A nanobody against the response regulator DivK

The binder covers a patch of the bacterial polar-differentiation response regulator DivK where an exposed strand runs between helices. The strand offers leucine side chains and free backbone groups, one helix carries glutamates, and an arginine and the N-terminal segment lie nearby.

Target sequence: MAMPARILLVEHNPYNLELLSTLLEKEGYLTLGVTTLEAFDQALANAPIIHLALVDIDGFDRGIWLRCEALHARGIPLLVIAPGTSLAGRGESYRYGARGVLIKPLVTREVVTAIASLLEGSA

Starting nanobody (VHH, 118 residues): QVQLQESGGGLVQAGGSLRLSCAASGSTISGNHNGWYRQAPGKEREFVAAILRSGNTYYADSVKGRFTISRDNAKNTVYLQMNSLKPEDTAVYYCAVLETYGPTREYWGQGTQVTVSS

In silico complex, binder last:
Amino acid sequence: MAMPARILLVEHNPYNLELLSTLLEKEGYLTLGVTTLEAFDQALANAPIIHLALVDIDGFDRGIWLRCEALHARGIPLLVIAPGTSLAGRGESYRYGARGVLIKPLVTREVVTAIASLLEGSA
Amino acid sequence: QVQLQESGGGLVQAGGSLRLSCAASGSTISGNHNGWYRQAPGKEREFVAAILRSGNTYYADSVKGRFTISRDNAKNTVYLQMNSLKPEDTAVYYCAVLETYGPTREYWGQGTQVTVSS
Repeated sequence: MAMPARILLVEHNPYNLELLSTLLEKEGYLTLGVTTLEAFDQALANAPIIHLALVDIDGFDRGIWLRCEALHARGIPLLVIAPGTSLAGRGESYRYGARGVLIKPLVTREVVTAIASLLEGSA
Repeated sequence: QVQLQESGGGLVQAGGSLRLSCAASGSTISGNHNGWYRQAPGKEREFVAAILRSGNTYYADSVKGRFTISRDNAKNTVYLQMNSLKPEDTAVYYCAVLETYGPTREYWGQGTQVTVSS
């Protein structure tokens, strides 16, 4: 077993954060979670090793995109989770450096597959 | 405000065993991720073992089957049992705690020297 990849989870709903954390840890990832833009900024300032970020934009104001841009500038692969069929959310995601967009409702296999693909491509 | 104190290092003959301890204060270890890393002179710090918030454990290939990470939540302490030690295991061993939620701070101990003689 190698060192687990570290995934930053950005999710405003603490219940959903715990569900995602549990899911990804079962798949062998180390998860780190923030529920606010302030905590997101602090996580980035602490400069921990992060191999991928999974960012649920639902529930945040447009300030989320500045933080996504900061992830991109650091070379951290970014997956965005967006509500419904929001075409605006998809366009904004790629503008701010997302490498993929997952549309709610989430399908467990799609989340896991997308993460694995990006970690493999980045390594 | 987590503080980590490693202990249990020392000199041991090849084939021997040591048990490292990492006592934490200022936060609980059970809600966070815990790990052991090591650094030999002139080399980069490398991963040894981790025990996640979930209790799942992970090991570097070089120590798999010989080392065991565990924790005692009541004592707020993480352990590394090192068996079948080799001269190549000689290093300073560091305990680390990584907060699961919030600012996700990473805390490190001061390190404990392990020396394996041939």

Numbering runs sequentially along each chain, without an antibody numbering scheme. All structures and binding outcomes here are computational estimates, and none has been measured.

In the starting model, the binder's CDR3 lies along the strand, with T100 and G102 making backbone hydrogen bonds to target G33. In the same loop, Y101 hydrogen-bonds to target E18 and E106 forms a salt bridge with target R6. H33 of CDR1 rests on target L30, and R53 of CDR2 pairs with target E18 and E25. This design is the first lead.

Design 1. The entry is L52G in CDR2 with T100L and Y101F in CDR3; relative to the current lead, predicted binding deteriorates sharply. In the lead, binder L52 rests on target L30, while binder Y101 lies against target L17 and G33 and hydrogen-bonds to E18. The variant has no reliable pose. Glycine removes a packing side chain, phenylalanine removes a hydroxyl, and leucine adds bulk where the two backbones pair, so any of the three could contribute. The starting design stays the lead.

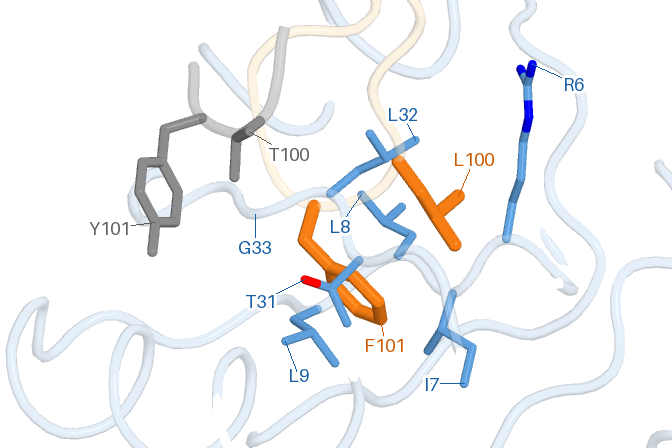
T100L and Y101F laid onto the earlier design's pose near target T31, L32 and G33, with old side chains gray, new ones orange and target residues blue. Throughout, dashed lines are the polar contacts of just the one model drawn; a bond that most other predictions lack is treated as absent in the text.

Design 2. With L98F alone in CDR3, the binder is predicted to bind the target less readily. Binder L98 sits against target R6, L30 and L32, and the model cannot place the phenylalanine variant with confidence. A rigid ring may fit this spot less easily than leucine, at least with the rest of the loop as it stands. The lead does not change.

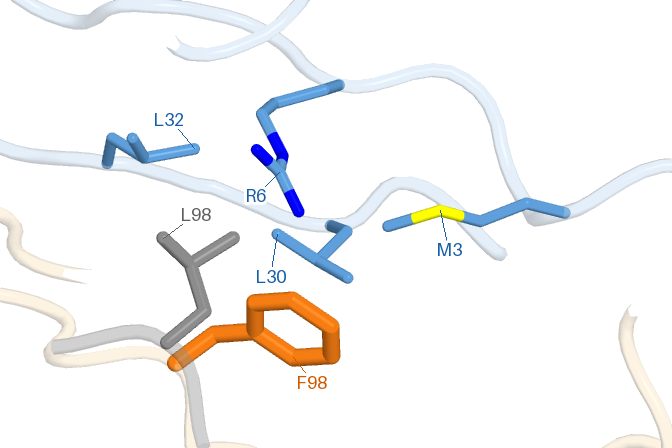
L98F beside target R6, L30 and L32.

Design 3. The computed outcome of P103D for engagement of the target is a large loss. P103, in CDR3, leans on target Q42, and its backbone hydrogen-bonds to N46 of the same target helix. No dependable pose emerges with aspartate. The replacement probably loosens a turn that proline holds in shape, and it also puts a charge where a nonpolar ring meets the helix. Proline stays.

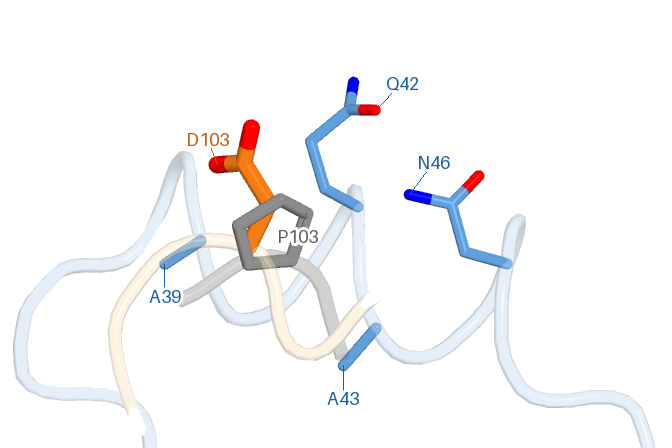
P103D with target A39, Q42, A43 and N46.

Design 4. The CDR3 combination of L98F, Y101R and T104A is predicted, relative to the current lead, to be beneficial for binding. Binder R101 keeps the tyrosine's packing against target L17 and G33 and turns the hydrogen bond with E18 into a salt bridge. Binder A104 still touches target L32 and adds A43, whereas F98 retains target R6 but gives up L30 and L32. Elsewhere, binder H33 and L52 gain contact with target E25 and binder F47 with target P4, while binder Y37 loses its hydrogen bond to target R6. Arginine plausibly suits its site, having a long nonpolar stem for the leucine and a charged tip for the glutamate. Since L98F alone is unfavorable, the gain presumably depends on one or both of its partners, though neither is isolated. All three replacements pass into the new lead.

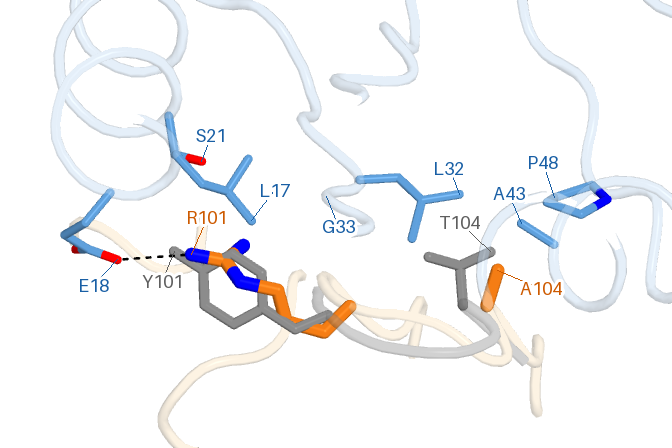
Y101R and T104A with target L17, E18, L32, G33 and A43.

Design 5. Bearing the R53I replacement in CDR2, the binder is expected to bind the target far less strongly. Binder R53 forms salt bridges with target E18 and E25 and also lies along E25. Isoleucine has neither the reach nor the charge for this, and the variant finds no convincing placement. The likely cost is the loss of a positive partner for the acidic face of the helix. Design 4 remains the lead.

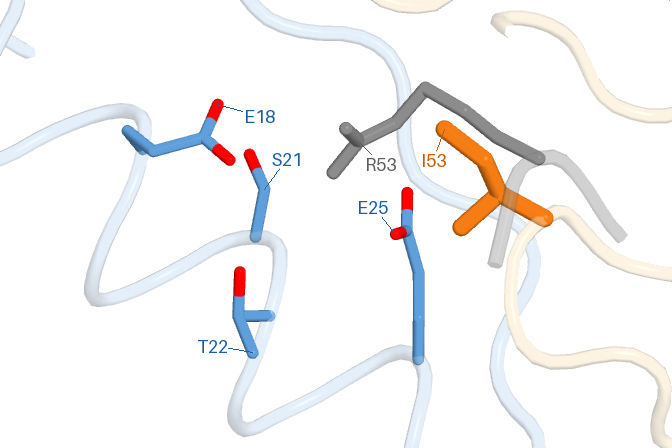
R53I facing target E18, S21, T22 and E25.

Design 6. In terms of predicted binding, S54T leaves the binder about on par with the current lead. S54, in CDR2, only grazes target E25, whereas threonine, with its extra methyl group, settles against it. Binder R105 also picks up contact with target N46. These added contacts bring no clear benefit, and the replacement is not carried forward.

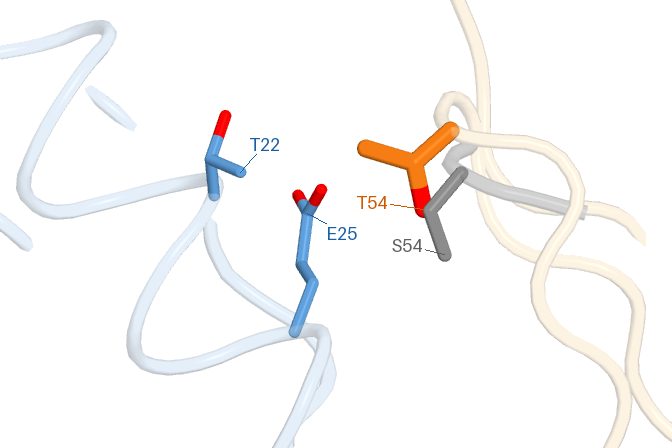
S54T near target T22 and E25.

Design 7. The entry is F98Y with A104P, both in CDR3; against the current lead, modelled binding deteriorates greatly. In the lead, binder F98 lies on target R6, and binder A104 fits against target L32 and A43. The variant's pose is too uncertain to read contacts from. The added hydroxyl may lack a partner, or a second proline directly after binder P103 may distort the loop, but the two effects cannot be separated. Both replacements are dropped.

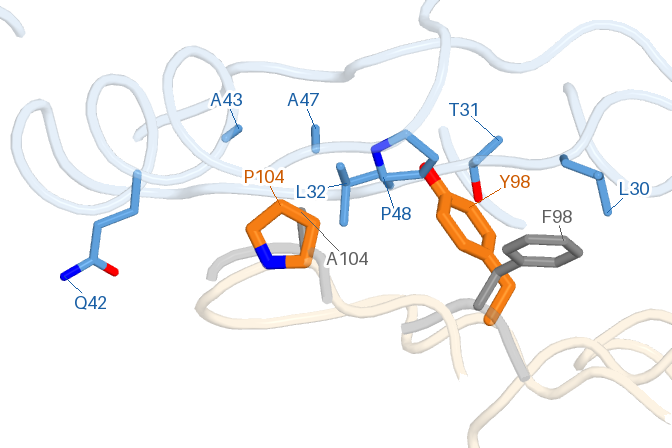
F98Y and A104P with target L30, L32, A43 and P48.

Design 8. With L52I in CDR2 and T100A in CDR3, the binder is now predicted to bind the target much more readily. Binder I52 keeps contact with target E25 but, in this model, no longer with L30. Binder A100 makes the same backbone hydrogen bond to target G33 as threonine, so that bond does not need the threonine side chain. Binder H33 loses its contact with target E25, and binder A104 its contact with target L32. The contacts do not explain so large a gain. A smaller residue at 100 may let the loop sit more comfortably on the strand, though neither replacement is tested alone. This design becomes the lead.

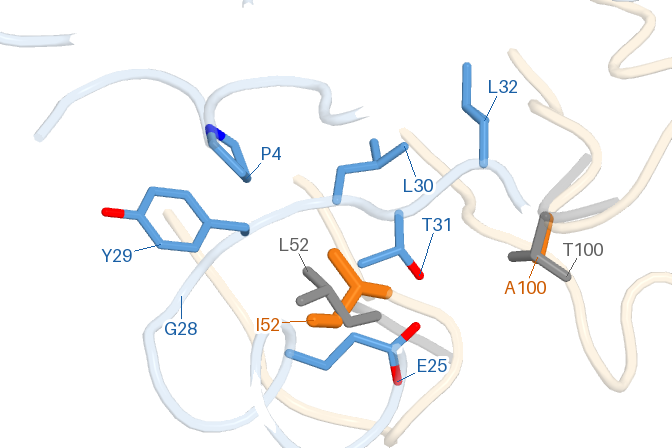
L52I and T100A with target E25, L30, T31 and L32.

Design 9. The outcome of A100L for engagement of the target is a large predicted loss. Alanine sits where the CDR3 backbone bonds to target G33, and with leucine there the complex no longer models reliably. Paired backbones must lie close together, so the likely problem is lack of room for the larger side chain. The same crowding may be at work in design 1, which also has leucine here. Alanine is kept.

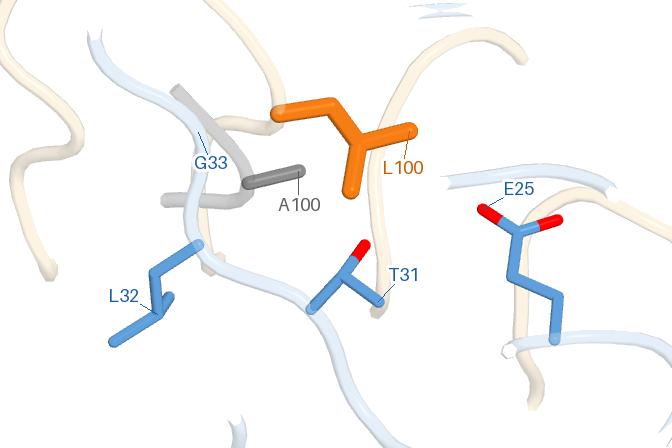
A100L beside target E25, T31, L32 and G33.

Design 10. The CDR2 set I52V, R53V and S54Q is computed to be detrimental to binding, relative to the current lead. Binder V52 still touches target E25, but V53 hardly reaches it, and the salt bridges to target E18 and E25 are gone. Binder Q54 lies against target T22 and E25. Binder H33 regains target E25, binder D61 hydrogen-bonds to the backbone of target M1, and binder Y58 trades contact with target P4 for a hydrogen bond to the E25 backbone. These additions may soften the loss of arginine, but apparently do not make up for it. Design 8 remains the lead.

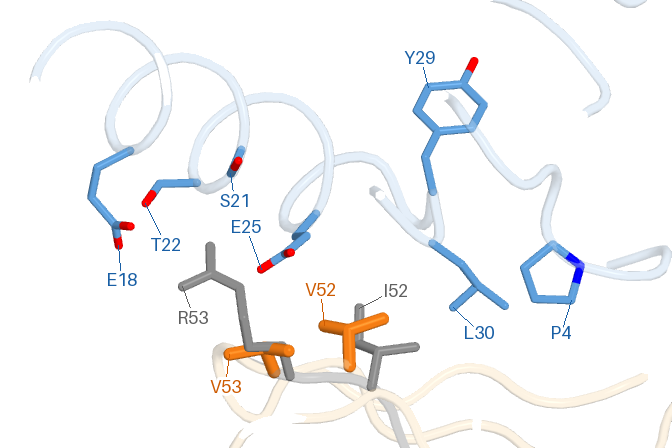
I52V and R53V with target E18, T22, E25 and L30.

Design 11. Bearing H33N in CDR1 with A100Q and G102P in CDR3, the binder is predicted to bind far less strongly. All three positions hold the target strand by its backbone: binder H33 bonds to target T31, and binder A100 and G102 to target G33. No trustworthy pose is found for the variant. Proline has no amide hydrogen to donate, glutamine adds bulk, and asparagine is shorter than histidine, so each could disturb this arrangement. None is retained.

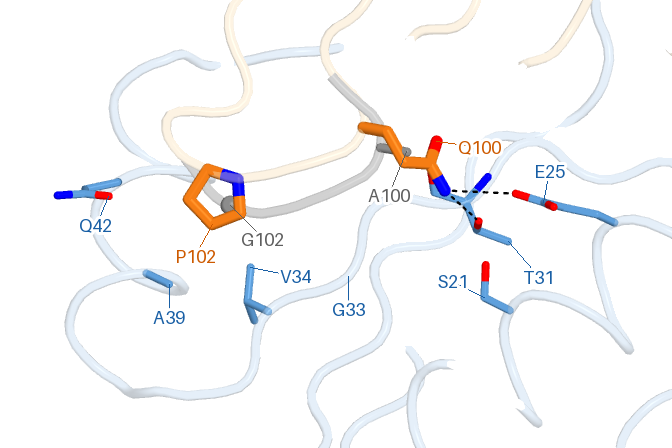
A100Q and G102P near target T31, G33 and V34.

Design 12. The entry is R53P in CDR2 with E106L in CDR3; relative to the current lead, expected binding deteriorates steeply. In the lead, binder R53 pairs with target E18 and E25, while binder E106 pairs with target R6 and touches P48. The replacements remove both charges, and the binder's placement becomes uncertain. Design 5 suggests that losing R53 could be enough, which leaves the separate worth of E106 unknown. The lead is unchanged.

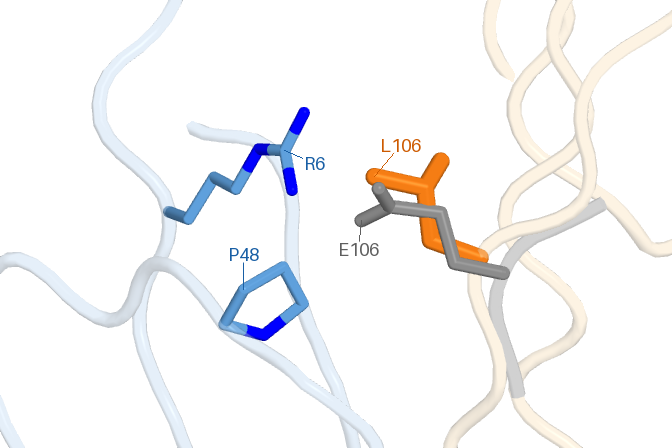
E106L laid onto the earlier design's pose, with target R6 and P48.

Design 13. With H33Y in CDR1 and G102K in CDR3, the binder is modelled as binding much less readily. In the lead, binder H33 rests on target L30 and bonds to the T31 backbone, and binder G102 bonds to target G33. The new contacts cannot be assigned with confidence. Both replacements add bulk close to the strand, and lysine may also resist a backbone shape that glycine allows. Either could be responsible, and neither is kept.

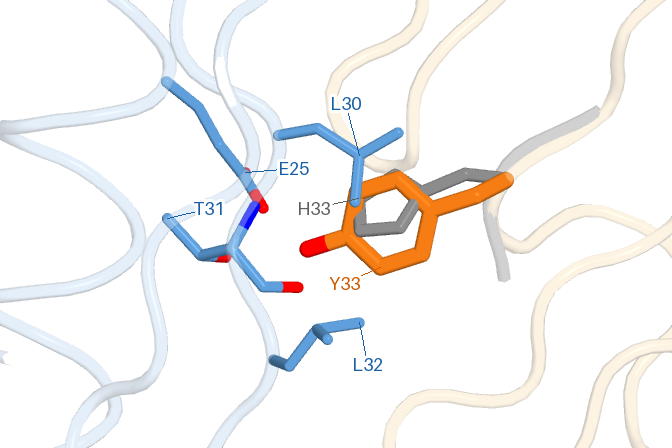
H33Y laid onto the earlier design's pose, with target E25, L30, T31 and L32.

Design 14. The predicted outcome of R101D in CDR3 for engagement of the target is a heavy loss. Binder R101 lies against target L17 and G33, forms a salt bridge with E18 and hydrogen-bonds to S21. Aspartate merely brushes target L32 and G33. Binder R53 also loses its salt bridge to target E18 and gains a hydrogen bond to T31, and binder A104 regains target L32. A short, negative side chain seems poorly suited to this acidic helix, and target E18 loses both arginine partners. R101 stays.

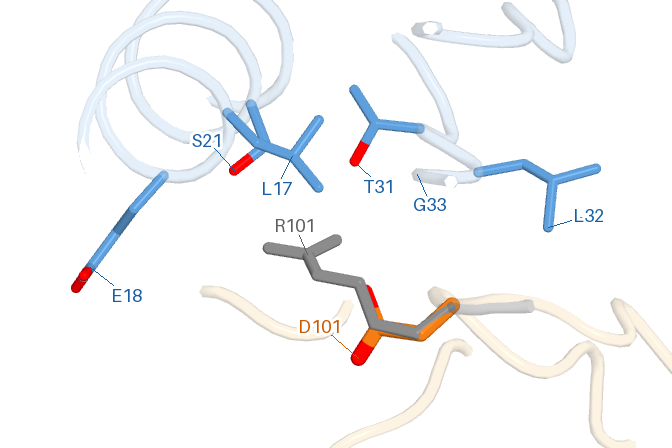
R101D with target L17, E18, S21, L32 and G33.

Design 15. S54N in CDR2 is expected, relative to the current lead, to be beneficial for binding. Where serine scarcely meets target E25, asparagine lies against it and hydrogen-bonds to its backbone. Threonine in design 6 also makes contact there, on an earlier lead and without benefit, which suggests that the hydrogen bond is the useful addition. The replacement is carried into the new lead.

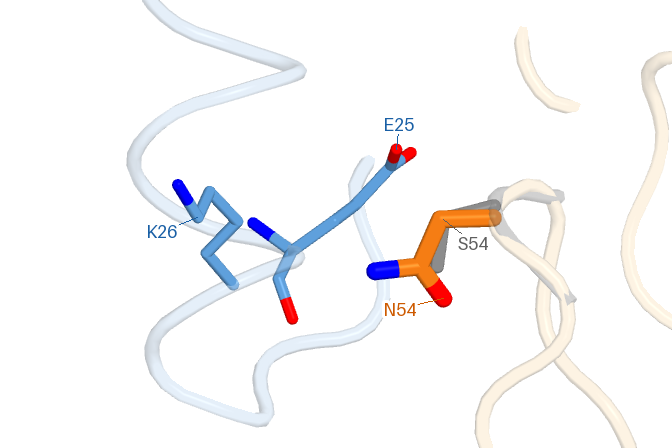
S54N beside target E25 and K26.

Design 16. In terms of predicted binding, Y59N in CDR2 with R101P in CDR3 makes the binder far inferior to the current lead. Binder position 59 only skims target M1 and A2 with either residue. Binder P101 keeps a faint touch on target G33 and loses the arginine's contacts with L17, E18 and S21. In the framework, F47 gains target P4 and Y37 loses target M3. The contacts and design 14 point toward position 101, although an effect of Y59N cannot be excluded. Both replacements are dropped.

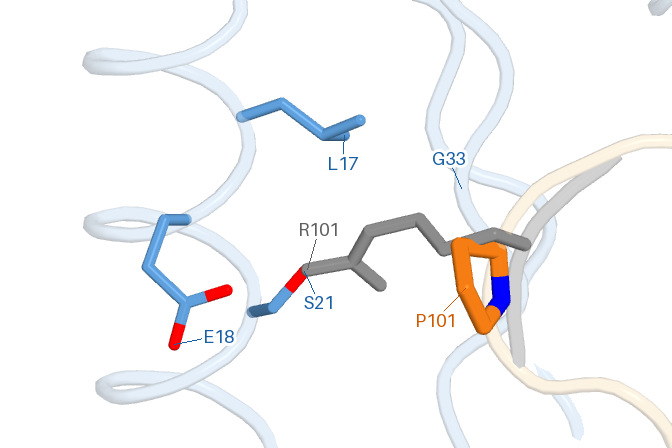
R101P with target L17, E18, S21 and G33.

The best design overall is design 15, which carries L52I, S54N, L98F, T100A, Y101R and T104A. Its predicted binding is far better than that of the start, and its interface is modelled with confidence.

Final sequence: QVQLQESGGGLVQAGGSLRLSCAASGSTISGNHNGWYRQAPGKEREFVAAIIRNGNTYYADSVKGRFTISRDNAKNTVYLQMNSLKPEDTAVYYCAVFEARGPAREYWGQGTQVTVSS

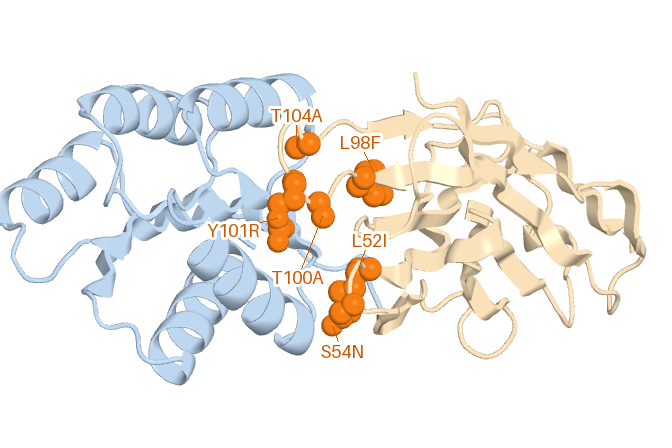
The whole final complex, with the target pale blue, the binder pale orange and the side chains that differ from the start as orange spheres.

The predictions favor a binder that pairs its CDR3 backbone with target G33 through small residues, A100 and G102, followed by P103 against target Q42 and N46. They also favor long, positive side chains facing the acidic helix: binder R53 for target E18 and E25, and binder R101 for target L17, E18 and S21. Asparagine at binder position 54 adds a hydrogen bond to the backbone of target E25.

Around this core, the favored design sets H33 on target L30 and T31, I52 on target E25 and L30, A104 on target A43, and F98 and E106 on target R6. Support for these side chains is less direct, because it comes from combined replacements, and F98 is unfavorable alone in the starting loop. Binder Y37, F47, Y58 and D61 cover the target's N-terminal segment but are never varied.

The predictions argue against bulk at binder position 100, aspartate at 101 or 103, and nonpolar residues in place of the arginine at 53. Every design that adds a proline to CDR2 or CDR3 also fares much worse, though always alongside other replacements. Extra contacts alone do not reliably improve predicted binding, and the better designs keep both the backbone pairing and the salt bridges.